# Nanobody substitutions against a Sphingomonas DUF1871 family protein

Target, a DUF1871 family protein from Sphingomonas: MIPKLEAIKHLFLHEWDPIGVVEFPEAADEYDSYALRVFTALHSGATEQDIADYLTWLELDHMGLSVSSGRSEAIACKVIEIHASVPSA

Starting nanobody, numbered sequentially along the chain: QVQLQESGGGLVQPGGSLRLSCAASGRTFRDRPASWFRQAPGKEREFVATAFASGKLVFYADSVQGRFTVSRDNAKNTVYLQMNSLKPEDTAVYYCAISGRHFNPSGYDYWGQGTQVTVSS

Structure prediction before any mutation:
Amino acid sequence: MIPKLEAIKHLFLHEWDPIGVVEFPEAADEYDSYALRVFTALHSGATEQDIADYLTWLELDHMGLSVSSGRSEAIACKVIEIHASVPSA
Amino acid sequence: QVQLQESGGGLVQPGGSLRLSCAASGRTFRDRPASWFRQAPGKEREFVATAFASGKLVFYADSVQGRFTVSRDNAKNTVYLQMNSLKPEDTAVYYCAISGRHFNPSGYDYWGQGTQVTVSS
Repeated sequence: MIPKLEAIKHLFLHEWDPIGVVEFPEAADEYDSYALRVFTALHSGATEQDIADYLTWLELDHMGLSVSSGRSEAIACKVIEIHASVPSA
Repeated sequence: QVQLQESGGGLVQPGGSLRLSCAASGRTFRDRPASWFRQAPGKEREFVATAFASGKLVFYADSVQGRFTVSRDNAKNTVYLQMNSLKPEDTAVYYCAISGRHFNPSGYDYWGQGTQVTVSS
């Protein structure tokens, strides 16, 4: 178990959740690959802006959604807080 | 306003390599994702690769994963596409594109003129 990665997974499922799967236990891993990608990118030095743009890109180009004003930025801010405060190992 | 100029295209044999460059002028390159797209004759333009603003987060289309590498040098306002193990299916005009604002529905506000890549014996 990697606490930082698990925190990002939890954030994506419970606070980001752009396609609304949190209420379906069988879809609890829906965003896990995106969380892993963000976790890896943070250790390579990705910025808050990179994370916000990535989330917006996923909503627009991957999921075919309309973008809610400010959601990607709010979630990226919390990702950076997790990165600063939660251990990797 | 951003102006984009691609270079580095040409004719190459299958299995060969090319490196494309996209030089950006104007003021907002460093804060935006930069992407490569390609369009073969009679086909729709398709996504190839993206380097997010810092260059630390990149993405590839499945068809090029493992063969192409996108990178950027923000000091030079330039994005690159290293294309290895080229196949005839990679023949296309390659375009670079830059997002202008965060929430553009098309995702990209600025496009270059394109550079031709031809992979043939």

All structures and binding effects here are computed predictions, not measurements.

## CDR1 and CDR2 on the target's helices

Step 1. Is a colleague right to expect Pro33→Tyr/Leu57→Tyr to bind more poorly than the parent, meaning the best design so far?

Result: Yes, predicted binding is weaker. In the parent, CDR1 Pro33 rests on target Asp53, and CDR2 Leu57 on target Arg37, Ala41 and Tyr54. The variant cannot be placed reliably. Either ring might crowd its site.

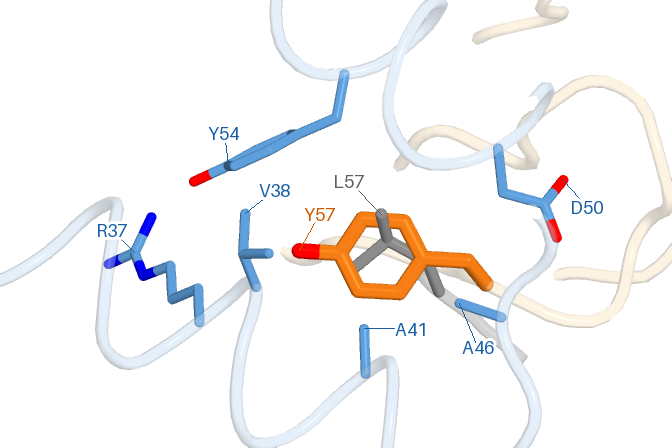
Leu57→Tyr near target Arg37, Ala41 and Tyr54, with the old side chain gray, the new one orange and the target blue. Only one of the repeated predictions is pictured each time, with dashes for its possible hydrogen bonds; the discussion ignores those that don't recur across predictions.

Step 2. Does Asp31→Thr/Ser54→Thr improve predicted binding?

Result: No, predicted binding stays about the same. CDR2 Thr54 keeps serine's hydrogen bonds to target Asp50 and adds packing there, while CDR1 position 31 gives up faint contacts with target Gln49 and Asp53. Losses elsewhere, including binder Val58's backbone hydrogen bond to target Arg37, may offset any gain.

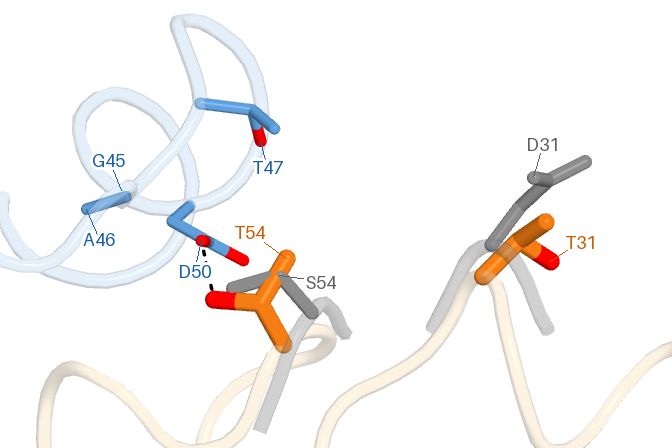
Ser54→Thr/Asp31→Thr, with target Ala46, Thr47 and Asp50.

Step 3. Would one expect Leu57→Ile to bind less well than the parent?

Result: Yes, it is predicted to bind less well. Leucine's fit against target Arg37, Ala41 and Tyr54 gives way to an uncertain pose. Isoleucine is equally large and hydrophobic but branches nearer the backbone, so shape probably matters here.

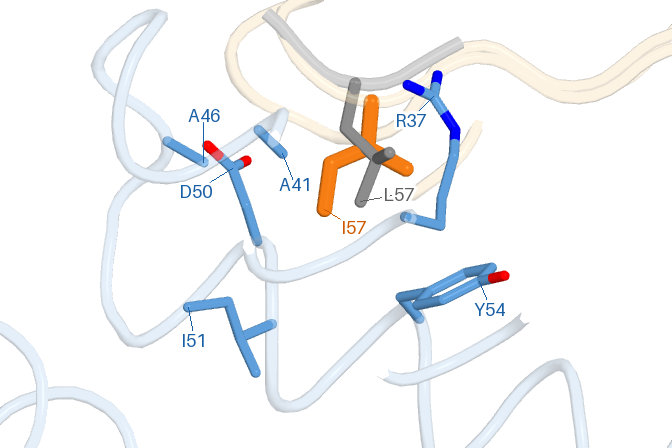
Leu57→Ile among target Arg37, Ala41 and Tyr54.

Step 4. What does Pro33→Glu do to computed affinity?

Result: It reduces predicted affinity, and no dependable pose emerges. Proline lies against target Asp53, so glutamate would plausibly bring two negative charges together.

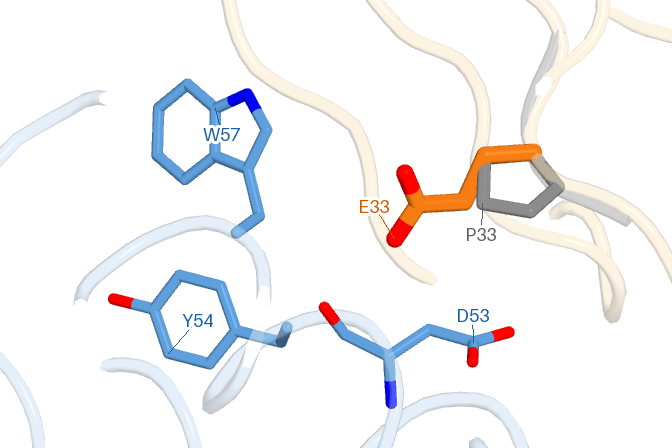
Pro33→Glu, laid onto the parent's pose, near target Asp53, Tyr54 and Trp57.

## Around target Trp57, Arg37 and Asp50

Step 5. A colleague predicts that Thr50→Ile/Val58→Thr binds more poorly than the parent. Is that so?

Result: No, it is predicted to bind far more strongly and becomes the parent. In CDR2, Thr50 has no persistent target contact, whereas Ile50 packs against target Trp57. Binder position 58 keeps its backbone hydrogen bond to target Arg37. Nonpolar cover for the indole ring is an attractive explanation, but neither substitution is tested alone.

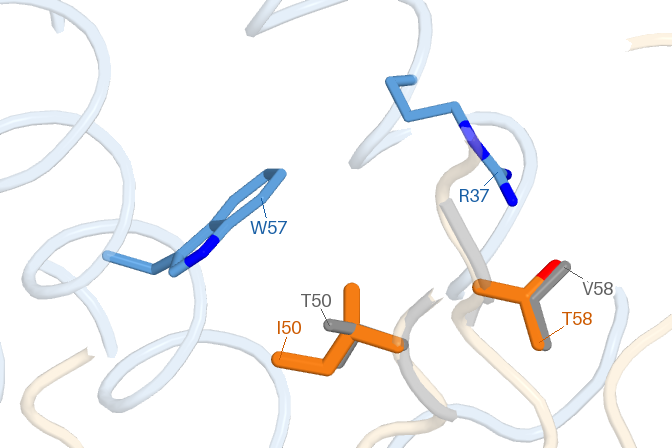
Thr50→Ile/Val58→Thr, with target Arg37 and Trp57.

Step 6. Does Ser54→Gly/Thr58→Asp help modelled binding?

Result: No, predicted binding is far worse. Gly54 keeps the backbone hydrogen bond to target Asp50 but lacks serine's hydroxyl bond, and binder Phe52 and Ala53 also lose their contacts with that aspartate. Asp58 retains the backbone bond to target Arg37 without forming a salt bridge. A looser hold on target Asp50 may be responsible, though the two substitutions cannot be separated.

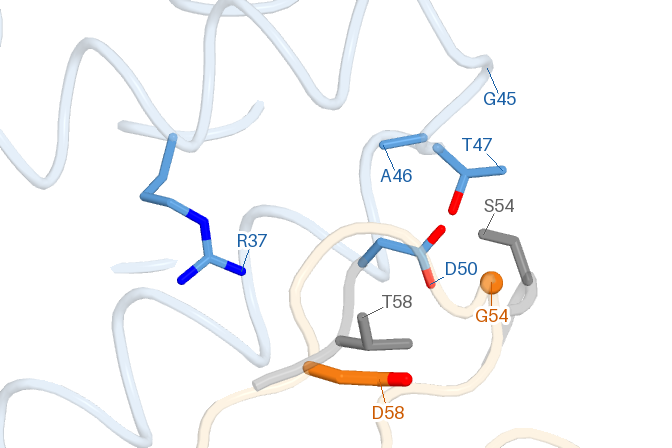
Ser54→Gly/Thr58→Asp, with target Arg37, Thr47 and Asp50.

Step 7. Should one expect Pro33→Ile/Ala53→Pro to bind less well than the parent?

Result: No, better binding is expected, and both substitutions carry forward. Ile33 still lies against target Asp53. CDR2 Pro53, having no amide hydrogen, trades alanine's backbone hydrogen bond to target Asp50 for packing. Some contacts elsewhere disappear, so the contacts do not explain the gain; proline may stiffen the loop.

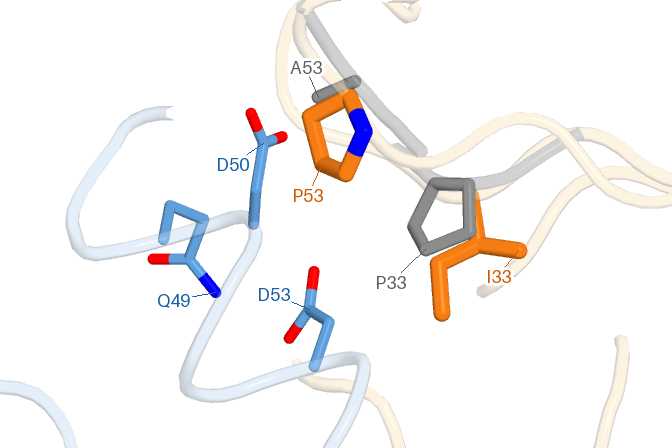
Pro33→Ile/Ala53→Pro, with target Gln49, Asp50 and Asp53.

Step 8. How does Ile50→Leu/Phe59→Tyr affect computed affinity?

Result: Predicted affinity falls sharply, with no reliable pose. In the parent, Ile50 and Phe59 both touch target Trp57, and Phe59 also meets target Arg37 and Tyr54. Altered branching or an added hydroxyl could disturb this shared patch.

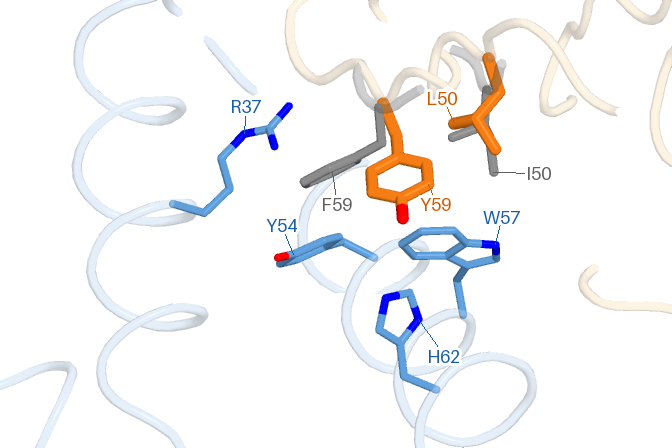
Ile50→Leu/Phe59→Tyr, with target Arg37, Tyr54, Trp57 and His62.

## CDR3 and the target's Asp53–Asp61 stretch

Step 9. Is a colleague correct that Phe103→Tyr weakens predicted binding?

Result: No, predicted binding is stronger, and this is the new parent. CDR3 Phe103, which began beside target Glu73, now rests on target Thr56, Trp57 and Leu60. Tyrosine keeps that packing and adds a side-chain hydrogen bond to target Asp61 and a backbone one to target Asp53. Its hydroxyl seems well suited to the acidic edge of this hydrophobic patch. Binder Asp31 also gains a backbone hydrogen bond to target Gln49.

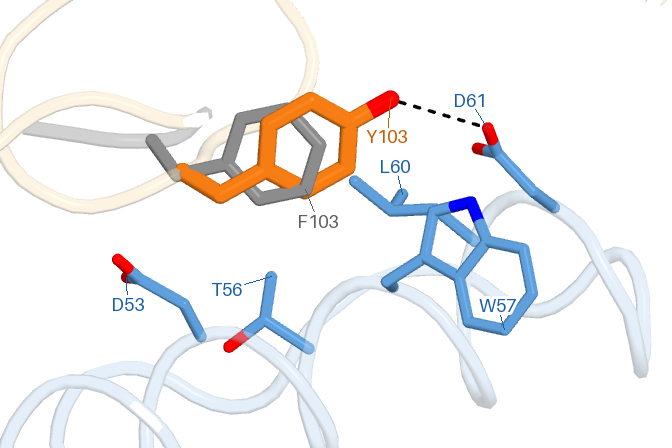
Phe103→Tyr among target Asp53, Thr56, Trp57, Leu60 and Asp61.

## CDR2 and the target's Arg37–Tyr54 stretch

Step 10. Is Ser54→Tyr predicted to make the nanobody bind better?

Result: No, it is predicted to bind far worse and cannot be positioned with confidence. Serine hydrogen-bonds to target Asp50 at close range. Tyrosine holds its hydroxyl beyond a bulky ring, probably too far out to do the same.

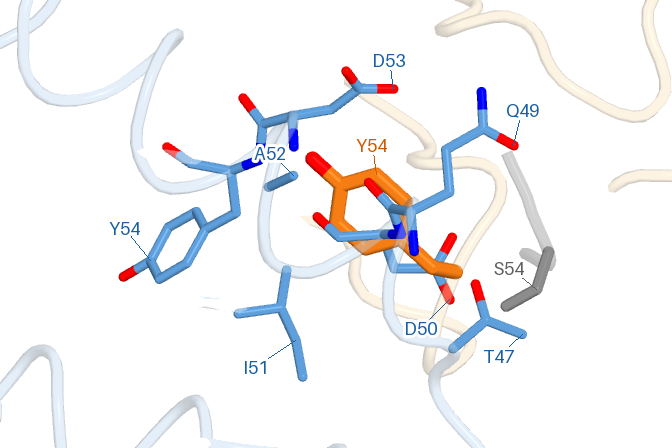
Ser54→Tyr, laid onto the parent's pose, near target Thr47, Gln49 and Asp50.

Step 11. Would one expect a loss of binding with Leu57→Trp?

Result: Yes, a large loss is predicted, and the pose is uncertain. The indole is probably too big for leucine's place among target Arg37, Ala41 and Tyr54. With step 3, this suggests a site sensitive to both size and shape.

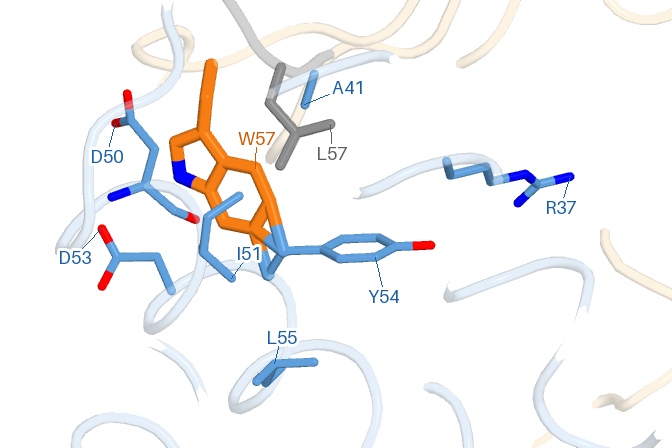
Leu57→Trp among target Arg37, Ala41 and Tyr54.

Step 12. What happens to modelled affinity with Pro53→Tyr/Lys56→Asn?

Result: Predicted affinity drops steeply, and no convincing complex forms. The parent's Pro53 sits against target Gln49 and Asp50, while its CDR2 Lys56 lies along target Ser44, Gly45 and Ala46. Tyrosine may upset the loop's shape, or asparagine may be too short to replace lysine.

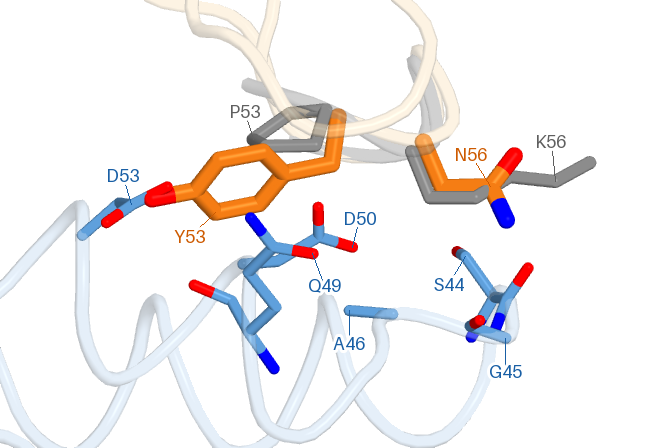
Pro53→Tyr/Lys56→Asn, laid onto the parent's pose, near target Ser44, Gly45, Ala46, Gln49 and Asp50.

Step 13. A colleague expects poorer binding from Ser54→Thr alone. Does the prediction agree?

Result: No, modelled binding improves, and Thr54 joins the parent. It preserves serine's hydrogen bonds to target Asp50 and adds packing against target Thr47 and Asp50, presumably through its methyl group. Binder Phe59 also reaches target His62. Step 2 showed no gain, but there Thr54 came with Asp31→Thr in a different parent.

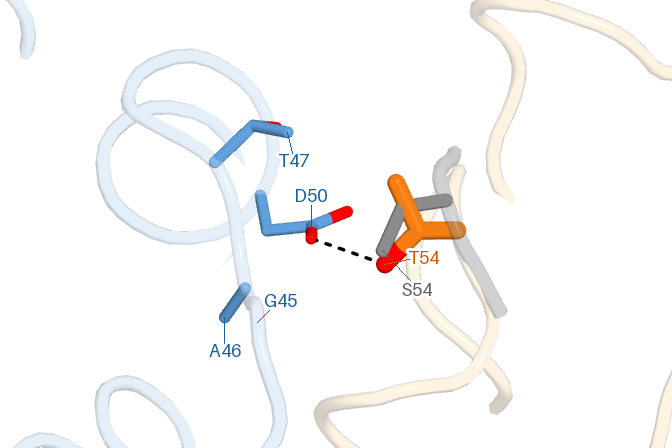
Ser54→Thr beside target Ala46, Thr47 and Asp50.

## Target Arg37, Gln49 and their neighbors

Step 14. Does Leu57→Trp/His102→Arg raise computed affinity?

Result: No, predicted affinity is far lower, without a dependable pose. Leu57 nestles against target Arg37, Ala41 and Tyr54, whereas CDR3 His102 only grazes target Gln49 and Asp53. Leu57→Trp alone was already costly in step 11, so little can be inferred about binder Arg102.

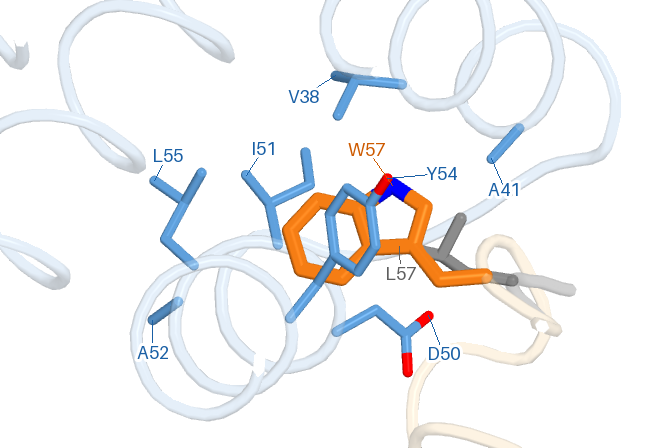
Leu57→Trp, laid onto the parent's pose, near target Ala41, Ile51 and Tyr54.

Step 15. Should Thr58→Arg be expected to bind less well than the parent?

Result: Yes, predicted binding is much weaker, and the pose is unresolved. Thr58 by now only brushes target Arg37, so lost contacts hardly explain this. Repulsion between the arginines is one possibility.

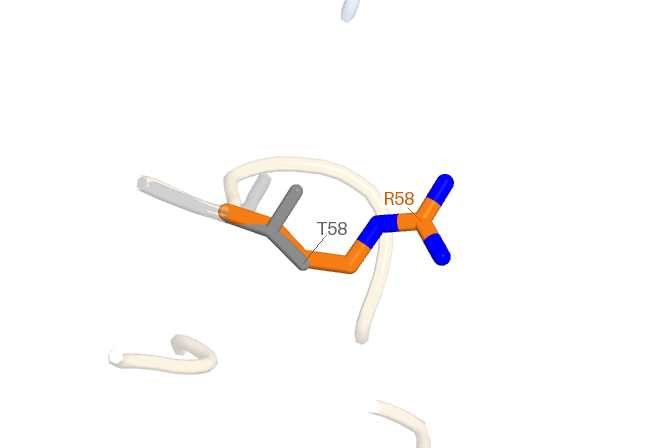
Thr58→Arg, laid onto the parent's pose, with no target residue close enough to draw.

Step 16. What does Asp31→Leu/Lys56→Tyr do to modelled affinity?

Result: It greatly reduces predicted affinity, leaving no trustworthy pose. The parent's Asp31 makes a backbone hydrogen bond to target Gln49, and its Lys56 follows target Ser44, Gly45 and Ala46. A rigid ring may fit there less well than flexible lysine, but Leu31 could also be responsible.

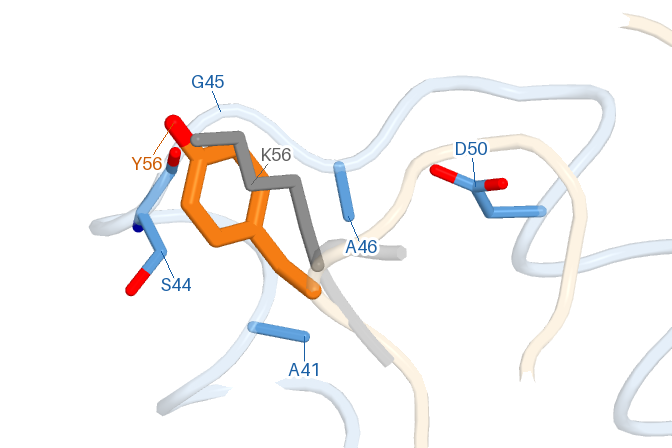
Lys56→Tyr, laid onto the parent's pose, near target Ser44, Gly45 and Ala46.

## What this target wants

The best design comes from step 13 and carries Pro33→Ile/Thr50→Ile/Ala53→Pro/Ser54→Thr/Val58→Thr/Phe103→Tyr. It is predicted to bind far better than the start, with a confidently modelled interface.

Final sequence: QVQLQESGGGLVQPGGSLRLSCAASGRTFRDRIASWFRQAPGKEREFVAIAFPTGKLTFYADSVQGRFTVSRDNAKNTVYLQMNSLKPEDTAVYYCAISGRHYNPSGYDYWGQGTQVTVSS

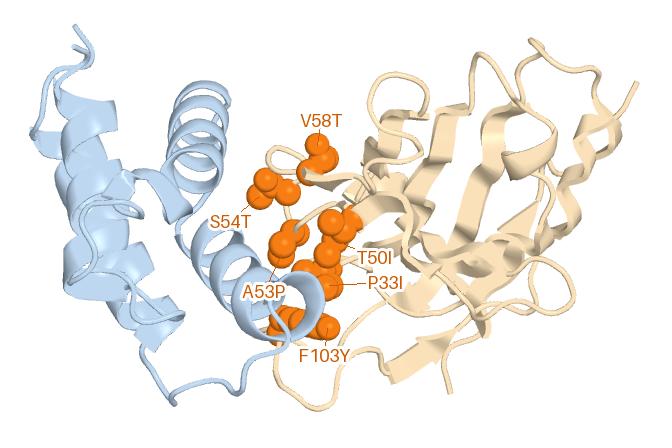
The final complex, with the target pale blue, the binder pale orange and side chains that differ from the start as orange spheres.

The predictions favor hydrophobic cover for target Trp57, supplied by binder Phe47, Ile50, Phe52, Phe59 and Tyr103, the last also hydrogen-bonding to target Asp61. At target Asp50 they favor a small hydroxyl side chain in binder position 54, ideally threonine. Leucine is the preferred residue tried at binder position 57, facing target Arg37, Ala41 and Tyr54.

Binder Ile33, Ile50, Pro53 and Thr58 arrive in pairs, so their individual value is uncertain. Binder Lys56 looks worth keeping, though it too is only changed alongside other residues.

The predictions argue against an acid at binder position 33, a bulky ring at 54, isoleucine or large aromatics at 57, and arginine at 58.